The target is the sulfur carrier subunit of molybdopterin synthase from Rhodopirellula sp., a small protein of the molybdenum cofactor pathway. The binding site spans a face of strands and loops, an adjoining helix and the C-terminal tail. The binder is a 113-residue nanobody, numbered sequentially along its chain rather than by an antibody scheme. All structures and binding effects here are computational predictions, not measurements.

Target sequence: MIIEVLLFAAARELTGREAVQVEVEVSTPRQHGTAGTDISASGEGESAGEESAACVRASCIRQALMQQCPELQPLLPSCRIAVDCEYVGPDARVRPGAEVALIPPVSGG

Starting nanobody: QVQLQESGGGLVQAGGSLRLSCAASGNTEILHDLGWYRQAPGKEREFVAAINRRLFAIYADSVKGRFTISRDNAKNTVYLQMNSLKPEDTAVYYCASLTGDYWGQGTQVTVSS

The predicted pose of the binder on its target:
Amino acid sequence: MIIEVLLFAAARELTGREAVQVEVEVSTPRQHGTAGTDISASGEGESAGEESAACVRASCIRQALMQQCPELQPLLPSCRIAVDCEYVGPDARVRPGAEVALIPPVSGG
Amino acid sequence: QVQLQESGGGLVQAGGSLRLSCAASGNTEILHDLGWYRQAPGKEREFVAAINRRLFAIYADSVKGRFTISRDNAKNTVYLQMNSLKPEDTAVYYCASLTGDYWGQGTQVTVSS
Repeated sequence: MIIEVLLFAAARELTGREAVQVEVEVSTPRQHGTAGTDISASGEGESAGEESAACVRASCIRQALMQQCPELQPLLPSCRIAVDCEYVGPDARVRPGAEVALIPPVSGG
Repeated sequence: QVQLQESGGGLVQAGGSLRLSCAASGNTEILHDLGWYRQAPGKEREFVAAINRRLFAIYADSVKGRFTISRDNAKNTVYLQMNSLKPEDTAVYYCASLTGDYWGQGTQVTVSS
């Protein structure tokens, strides 16, 4: 899954870009792997529906940025991730088409 | 050189609304992220809101749901719509780049009870 990440402030300056694209892998295909056992176990009732199979966690986006955008590596630990204009924690679910931004510290001067 | 000019400050009663504008002039193509900071008497300057050229906006928790930042890229102008104003919103409001390289002179907002 390809995610565009908007870059604010120092993140934009380090890369010279207003956004970067990162590839984030979806680790739970519908049928592949140990499908008969693990997929059934994970779906004990209800995974968050079909859409959650296409979603990724914000922590996965941070890892993809760390691996795929080396210019950002020094800054990434201090940055926050925002999704659809809301700061999110590492477990937040991000759908295809959501707006994602990397926000460095925004202290007043 | 870049210049940022705020306008729209004033005196307003609690519960009221006010709209600030920040006009950018000069070499504005280097202005990517613009935002608002505020400084109340005796306090440190604090972040209020910011918006980029893609119109992605972020807010401080203290103003979320009450303030709306917007941007007109064609006019190089950023706006702050302030609703449900409280006395604790009283401050000098500054337009600035998020990198801290460019600051306006500030506009006073006073919210009376």

At the outset, the nanobody's CDR2 lies over the target's Leu6, Phe8, Ala101 and Ile103. CDR1 and CDR3 approach the helix carrying Arg12 and Glu13, and the framework meets the tail around Val106 and Gly108. Each design applies swaps to the nanobody and is compared with its parent, the best sequence up to that point.

## Design 1: positions 57 and 101

With A57P in CDR2 and D101R in CDR3, the design ranks lower than the starting nanobody. Arg101 turns a like-charge encounter with the target's Glu13 into a salt bridge, and Pro57 rests on target Cys85, which alanine only grazed. Both look helpful, so the contacts do not readily explain the result, although the binder's Leu98 does leave target Phe8.

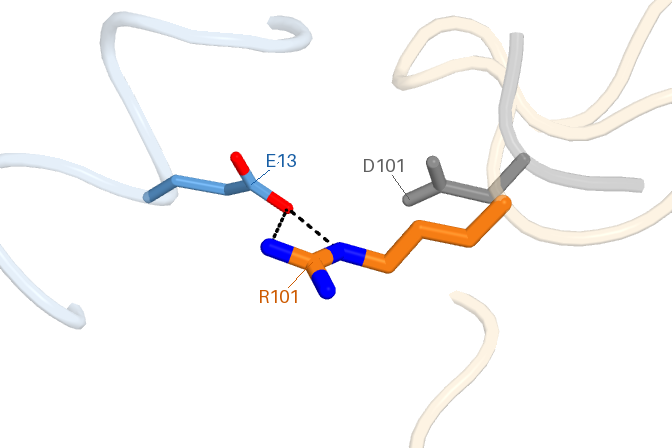
D101R beside target Glu13, with the old side chain in gray, the new one in orange and target residues in blue. Throughout, dashed lines are the polar contacts of just the one model drawn; the text goes by what most predictions agree on, which may be fewer bonds.

## Design 2: positions 32 and 52

Combining H32S in CDR1 with N52S in CDR2 makes the modelled interface deteriorate sharply. His32 hydrogen-bonds to the target's Arg12 and Glu18, whereas the shorter serine reaches only Arg12. Ser52 still touches target Phe8. New salt bridges from the binder's Asp33 and Arg53 apparently cannot offset the two smaller side chains.

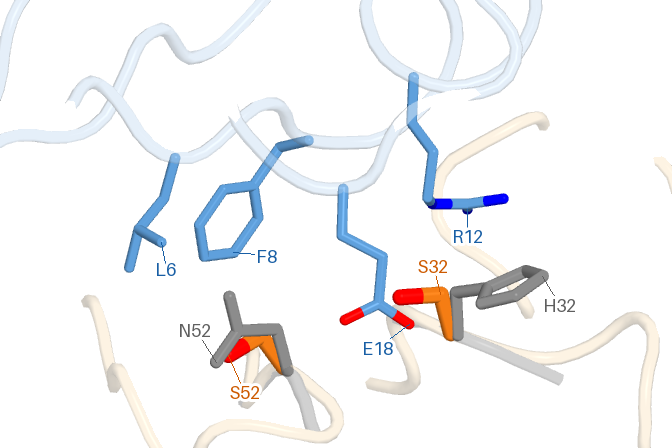
H32S and N52S with target Leu6, Phe8, Arg12 and Glu18.

## Design 3: positions 56 and 101

F56A in CDR2 and D101H in CDR3 give a design that ranks far worse. The Phe56 ring lies against the target's Leu6, Phe8, Ala82, Cys85, Glu99 and Ala101, a largely nonpolar patch that alanine scarcely reaches. His101 removes the negative charge near target Glu13 but makes little contact. Losing the ring is the likelier cause.

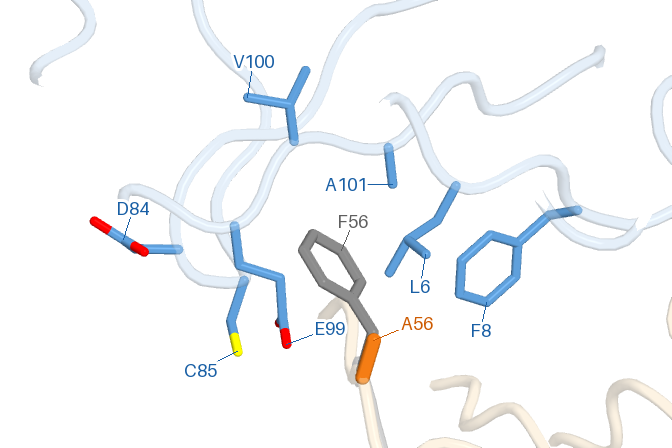
F56A among target Leu6, Phe8, Cys85, Glu99 and Ala101.

## Design 4: positions 52 and 57

The CDR2 pair N52F and A57S is greatly inferior by the score. Phe52 keeps asparagine's contact with target Phe8 and adds Ile103, while Ser57 remains at the margin of target Cys85. However, the binder's Phe56 loses Leu6, its Ile58 loses Ile103 and its His32 loses the hydrogen bond to Glu18. The extra ring may displace neighbours that already cover this surface.

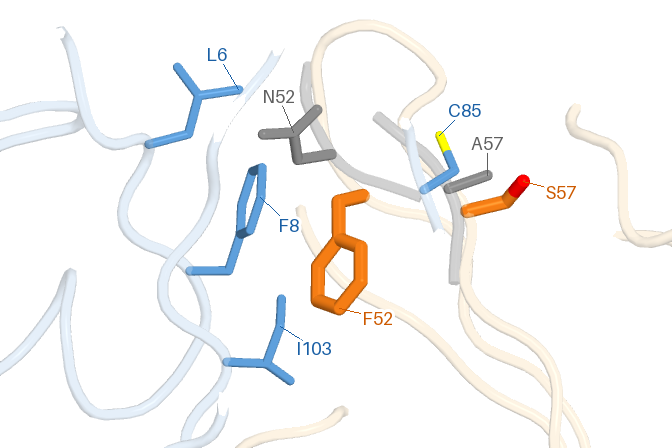
N52F and A57S with target Leu6, Phe8, Cys85 and Ile103.

## Design 5: positions 98 and 99

Two CDR3 swaps, L98I and T99Q, rank worse than the parent. Residue 98 shifts from the target's Phe8 to Val106, and Gln99 keeps threonine's contact with Ala9 but not with Glu13. The binder's His32 also loses its hydrogen bond to Arg12, although Asp33 gains a salt bridge there. A looser fit against the helix is a plausible explanation.

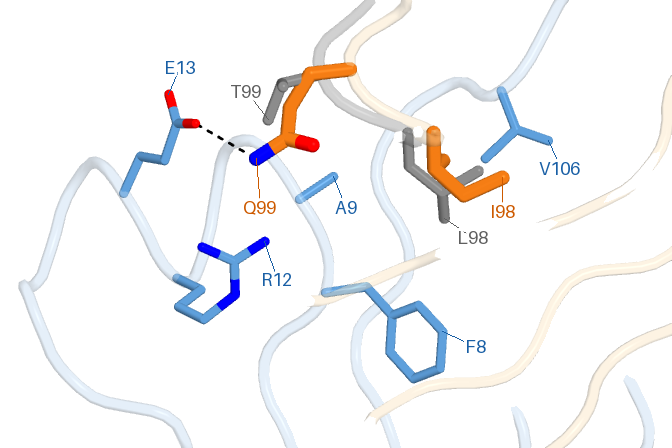
L98I and T99Q with target Phe8, Ala9, Arg12, Glu13 and Val106.

## Design 6: positions 32 and 99

With H32Y in CDR1 and T99M in CDR3, the modelled interface improves. Tyr32 trades histidine's hydrogen bonds for packing against the target's Arg12 and Glu18. The long, flexible Met99 adds target Ala10 to the existing Ala9 and Glu13 contacts. The binder's Arg53 also pairs with Glu18, and its Asp101 no longer lies close to Glu13. Fuller coverage of the helix probably helps, though the swaps cannot be credited separately. Both carry forward in the new parent.

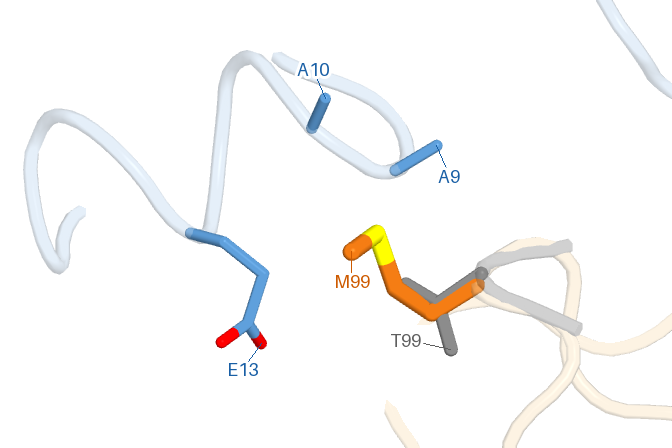
T99M beside target Ala9, Ala10 and Glu13.

## Design 7: positions 54 and 56

R54L and F56L, both in CDR2, rank far below the new parent. No reliable binding pose emerges, so only the old contacts can guide interpretation. Arg54 forms a salt bridge with target Glu4 and leans on Leu6. Leucine cannot supply that charge, nor can it reproduce the broad, flat face of Phe56.

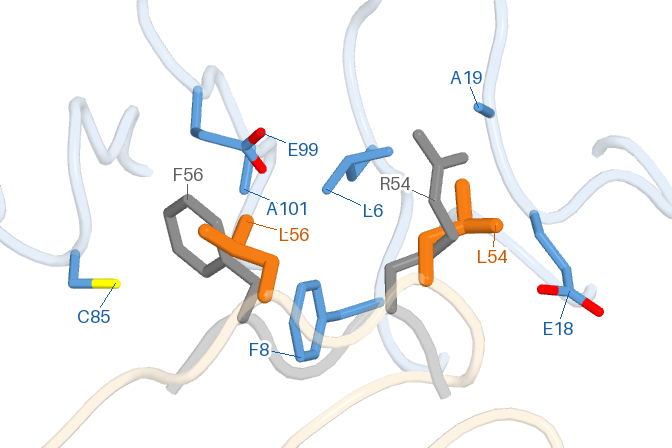
R54L and F56L with target Leu6, Phe8, Glu18, Cys85 and Ala101.

## Design 8: positions 54 and 98

Pairing R54I in CDR2 with L98Y in CDR3 is also far inferior by the score. The complex is too uncertain to read new contacts from. Isoleucine cannot pair with target Glu4, and tyrosine adds bulk where this parent's Leu98 meets target Val106. Either could be responsible, and keeping Phe56 is evidently not enough.

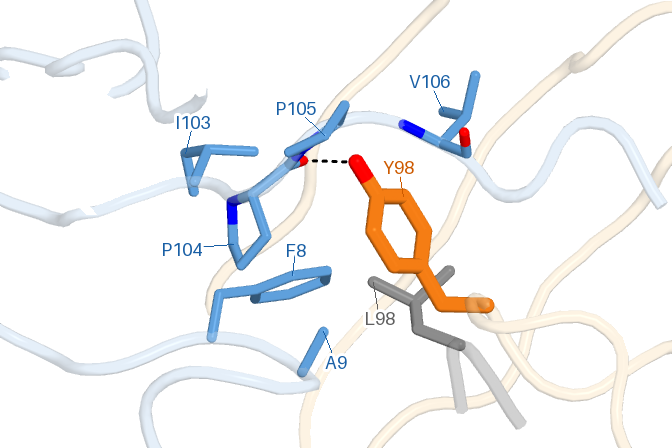
L98Y near target Phe8, Ala9, Ile103 and Val106.

## Design 9: positions 54 and 56

The design carrying R54G and F56I ranks much lower. Again the prediction does not settle on a pose. Glycine removes the side chain that reached the target's Glu4 and Leu6, and branched isoleucine replaces the ring. Hydrophobicity alone may be insufficient at 56, but the simultaneous loss of Arg54 clouds that inference.

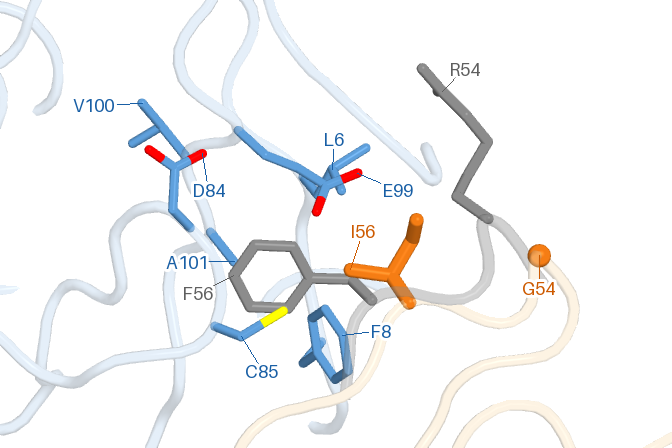
R54G and F56I with target Leu6, Phe8, Cys85, Glu99 and Ala101.

## Design 10: positions 56 and 58

F56R together with I58V in CDR2 ranks far worse. The nanobody's placement becomes uncertain even with Arg54 retained. Arginine would bring a charge into the mostly nonpolar patch that Phe56 covers, while valine shortens the side chain resting on target Ile103. Both could undermine the hydrophobic centre of the interface.

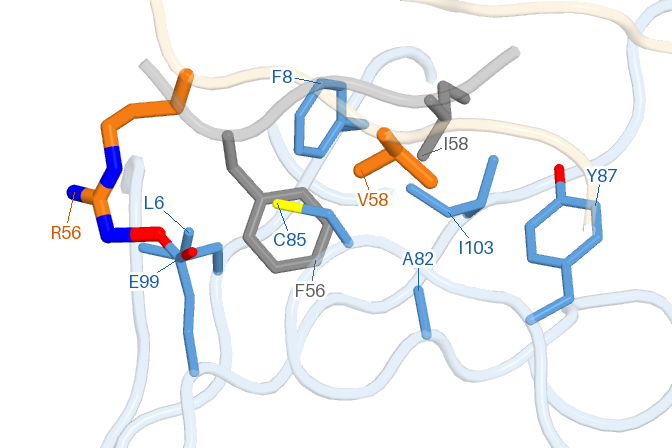
F56R and I58V with target Leu6, Phe8, Ala82, Cys85, Tyr87 and Ile103.

## Design 11: positions 32 and 53

Y32R in CDR1 and R53Y in CDR2 leave the design greatly inferior by the score. There is no dependable pose to inspect. In the parent, Tyr32 lies against target Arg12 and Arg53 pairs with target Glu18. Exchanging the residue types removes that pairing and could put two positive charges side by side, suggesting that placement matters as much as composition.

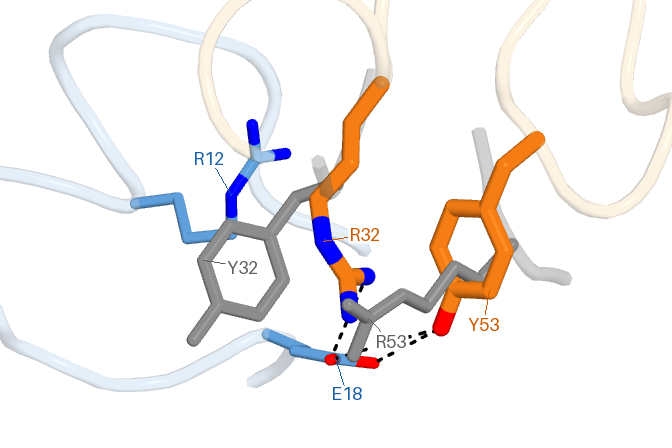
Y32R and R53Y with target Arg12 and Glu18.

## Design 12: positions 32 and 52

The reversion Y32H, combined with N52S, ranks lower. His32 touches target Arg12 but lacks tyrosine's contact with Glu18, and it does not recover its original hydrogen bonds. Ser52 stays on target Phe8, and the binder's Asp33 gains a salt bridge to Arg12. The result fits a preference for the larger ring at 32, although N52S, shared with design 2, may carry its own cost.

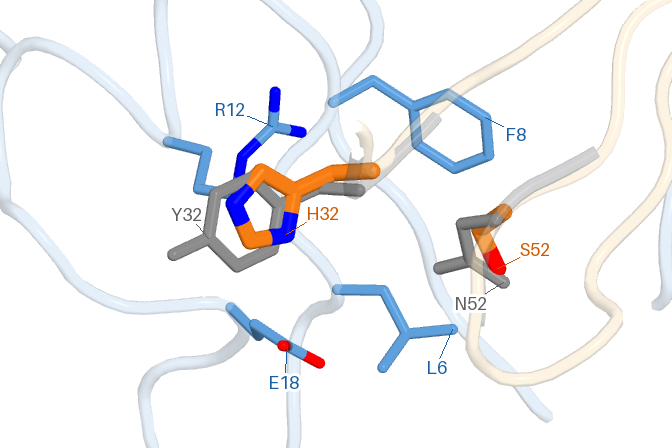
Y32H and N52S with target Leu6, Phe8, Arg12 and Glu18.

## Design 13: positions 56 and 57

With F56R and A57P in CDR2, the design ranks much worse. As in design 10, arginine at 56 comes without a trustworthy pose. Because Ala57 makes only slight contact with target Cys85, loss of the ring is the main suspect, though proline may also constrain the loop.

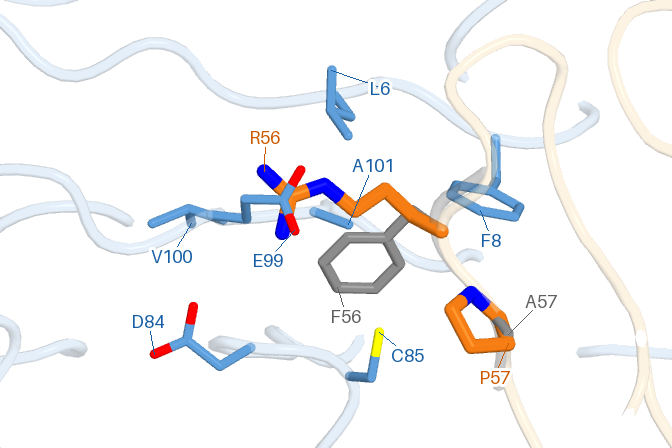
F56R and A57P, laid onto the earlier design's pose, with target Leu6, Phe8, Cys85, Glu99 and Ala101.

## Design 14: positions 58 and 59

The modelled interface deteriorates when CDR2 takes I58L and Y59L. Leu58 keeps target Ile103 and adds Glu86 and Tyr87. Leu59 forms a backbone hydrogen bond with target Cys85, where Tyr59 only brushed Tyr87. These gains leave the outcome unexplained and show that more contacts need not mean a better design.

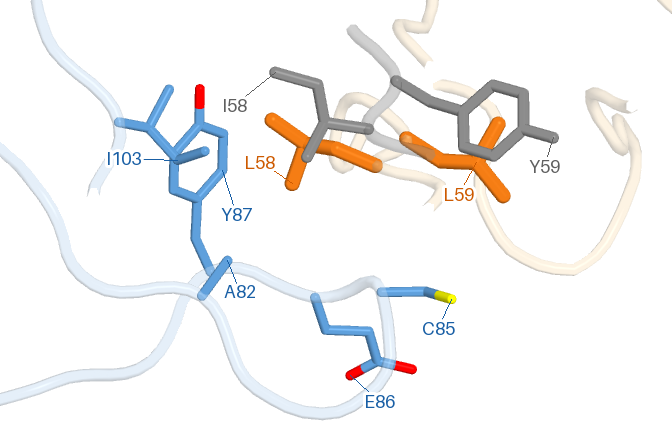
I58L and Y59L with target Cys85, Glu86, Tyr87 and Ile103.

## Design 15: positions 33 and 100

D33E in CDR1 and G100P in CDR3 rank higher. Glu33 preserves aspartate's contact with target Phe8 and its hydrogen bond to the Ala9 backbone, and with an extra methylene it also forms a salt bridge to Arg12. Residue 100 has no lasting target contact before or after, but proline may stiffen CDR3, where Met99 gains a backbone hydrogen bond to Arg12. The binder's Ile58 also reaches Phe8.

Asp33 bridged to Arg12 in several lower-ranking designs, so that bridge alone does not guarantee a gain. Both swaps pass into the new parent.

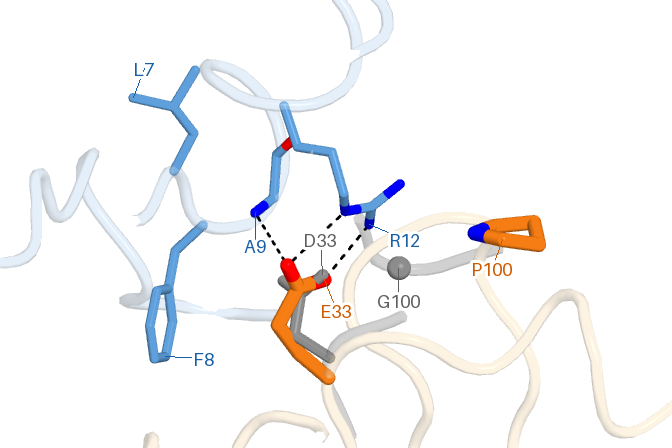
D33E and G100P with target Leu7, Phe8, Ala9 and Arg12.

## Design 16: positions 56 and 58

The conservative CDR2 swaps F56Y and I58V rank far lower. Tyr56 keeps most of the ring's packing and adds hydrogen bonds to the target backbone at Ala82, Cys85 and Glu99. Val58 retains target Ile103 but loses Phe8 and Tyr87. Burying a hydroxyl may cost more than its bonds repay, and the shorter valine may add to the penalty.

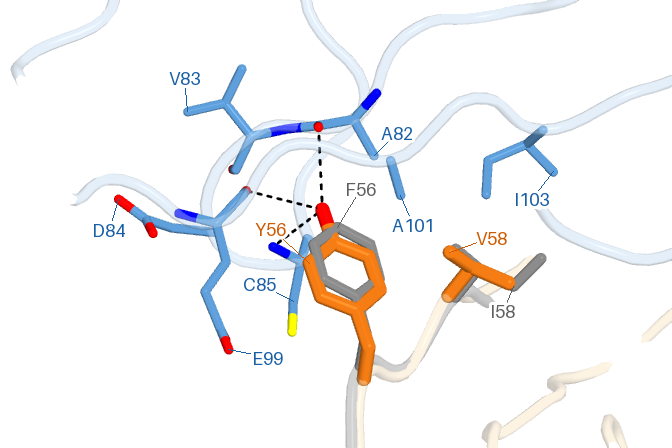
F56Y and I58V with target Ala82, Cys85, Glu99, Ala101 and Ile103.

## Design 17: positions 30 and 101

With I30R in CDR1 and D101S in CDR3, the design is superior by the score. Ile30 has no consistent target contact, whereas Arg30 reaches Glu13 and forms a salt bridge. Residue 101 stays off the target, though serine removes a negative charge from the region. Design 1 also bridged to Glu13 yet ranked lower, so the arginine's position or its accompanying swap probably matters. This design becomes the parent.

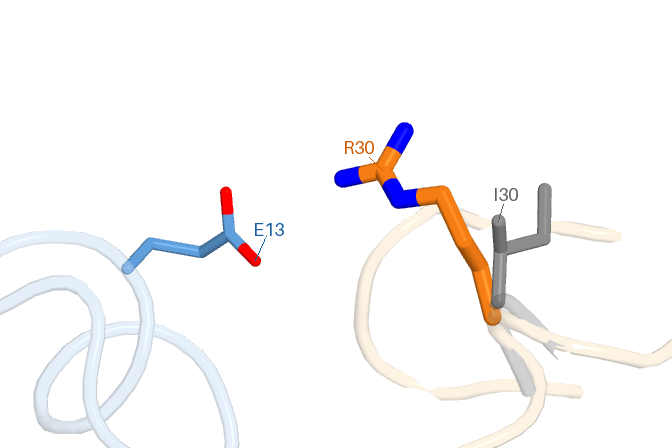
I30R beside target Glu13.

## Design 18: positions 32 and 58

Y32S in CDR1 plus I58V in CDR2 ranks worse. Ser32 keeps target Arg12 but loses Glu18, Val58 keeps Tyr87 and Ile103 but loses Phe8, and the binder's Arg30 no longer bridges to Glu13. Smaller side chains seem to leave both areas less well covered. The drop is milder than in design 16, which shares I58V, hinting that Tyr56 contributed there, although the parents differ.

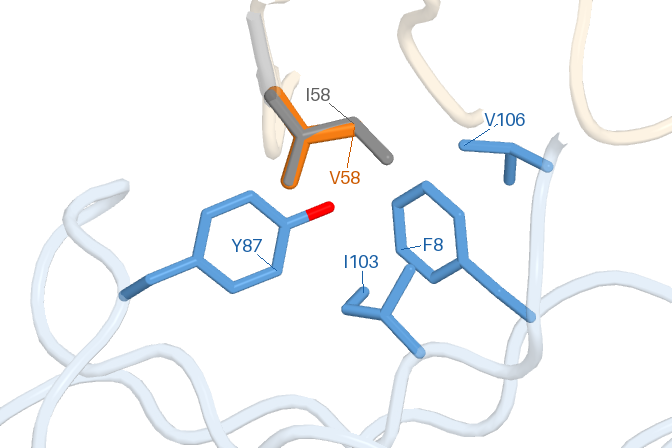
I58V with target Phe8, Tyr87, Ile103 and Val106.

## What the target asks of a binder

The best overall is design 17, which ranks far above the starting nanobody and has a confidently predicted interface. It carries I30R, H32Y, D33E, T99M, G100P and D101S.

Final nanobody: QVQLQESGGGLVQAGGSLRLSCAASGNTERLYELGWYRQAPGKEREFVAAINRRLFAIYADSVKGRFTISRDNAKNTVYLQMNSLKPEDTAVYYCASLMPSYWGQGTQVTVSS

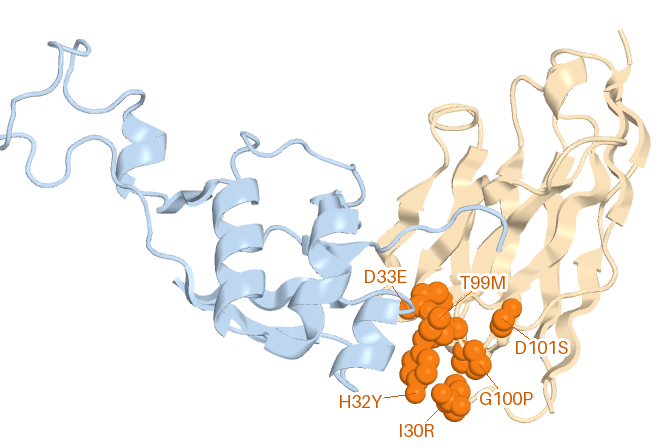
The final complex, with the target in pale blue, the binder in pale orange and side chains that differ from the start as orange spheres.

The predictions favor keeping CDR2 as it is. The binder's Phe56 covers the patch around target Leu6, Phe8 and Ala101, with Ile58 beside it on Phe8, Tyr87 and Ile103 and a compact Asn52 on Phe8. Arg53, Arg54 and framework Lys64 meet the target's Glu18, Glu4 and Glu86, respectively. Framework Tyr37, Phe47 and Trp103 hold the target's tail and remain untested.

The predicted gains come from CDR1 and CDR3, around the target's helix. They favor a long positive side chain at binder position 30 for Glu13, a broad aromatic at 32 for Arg12 and Glu18, glutamate at 33 for Arg12 and the Ala9 backbone, and methionine at 99 over Ala9 and Ala10. Pro100 and Ser101 accompany these gains without steady contacts of their own.

Since every swap comes paired with another, individual preferences remain inferences. The predictions argue against replacing Phe56, even with tyrosine, removing the charge at 53 or 54, shrinking 32 or 58, and crowding 52. They favor adding reach and complementary charge at the helix while leaving the hydrophobic centre intact.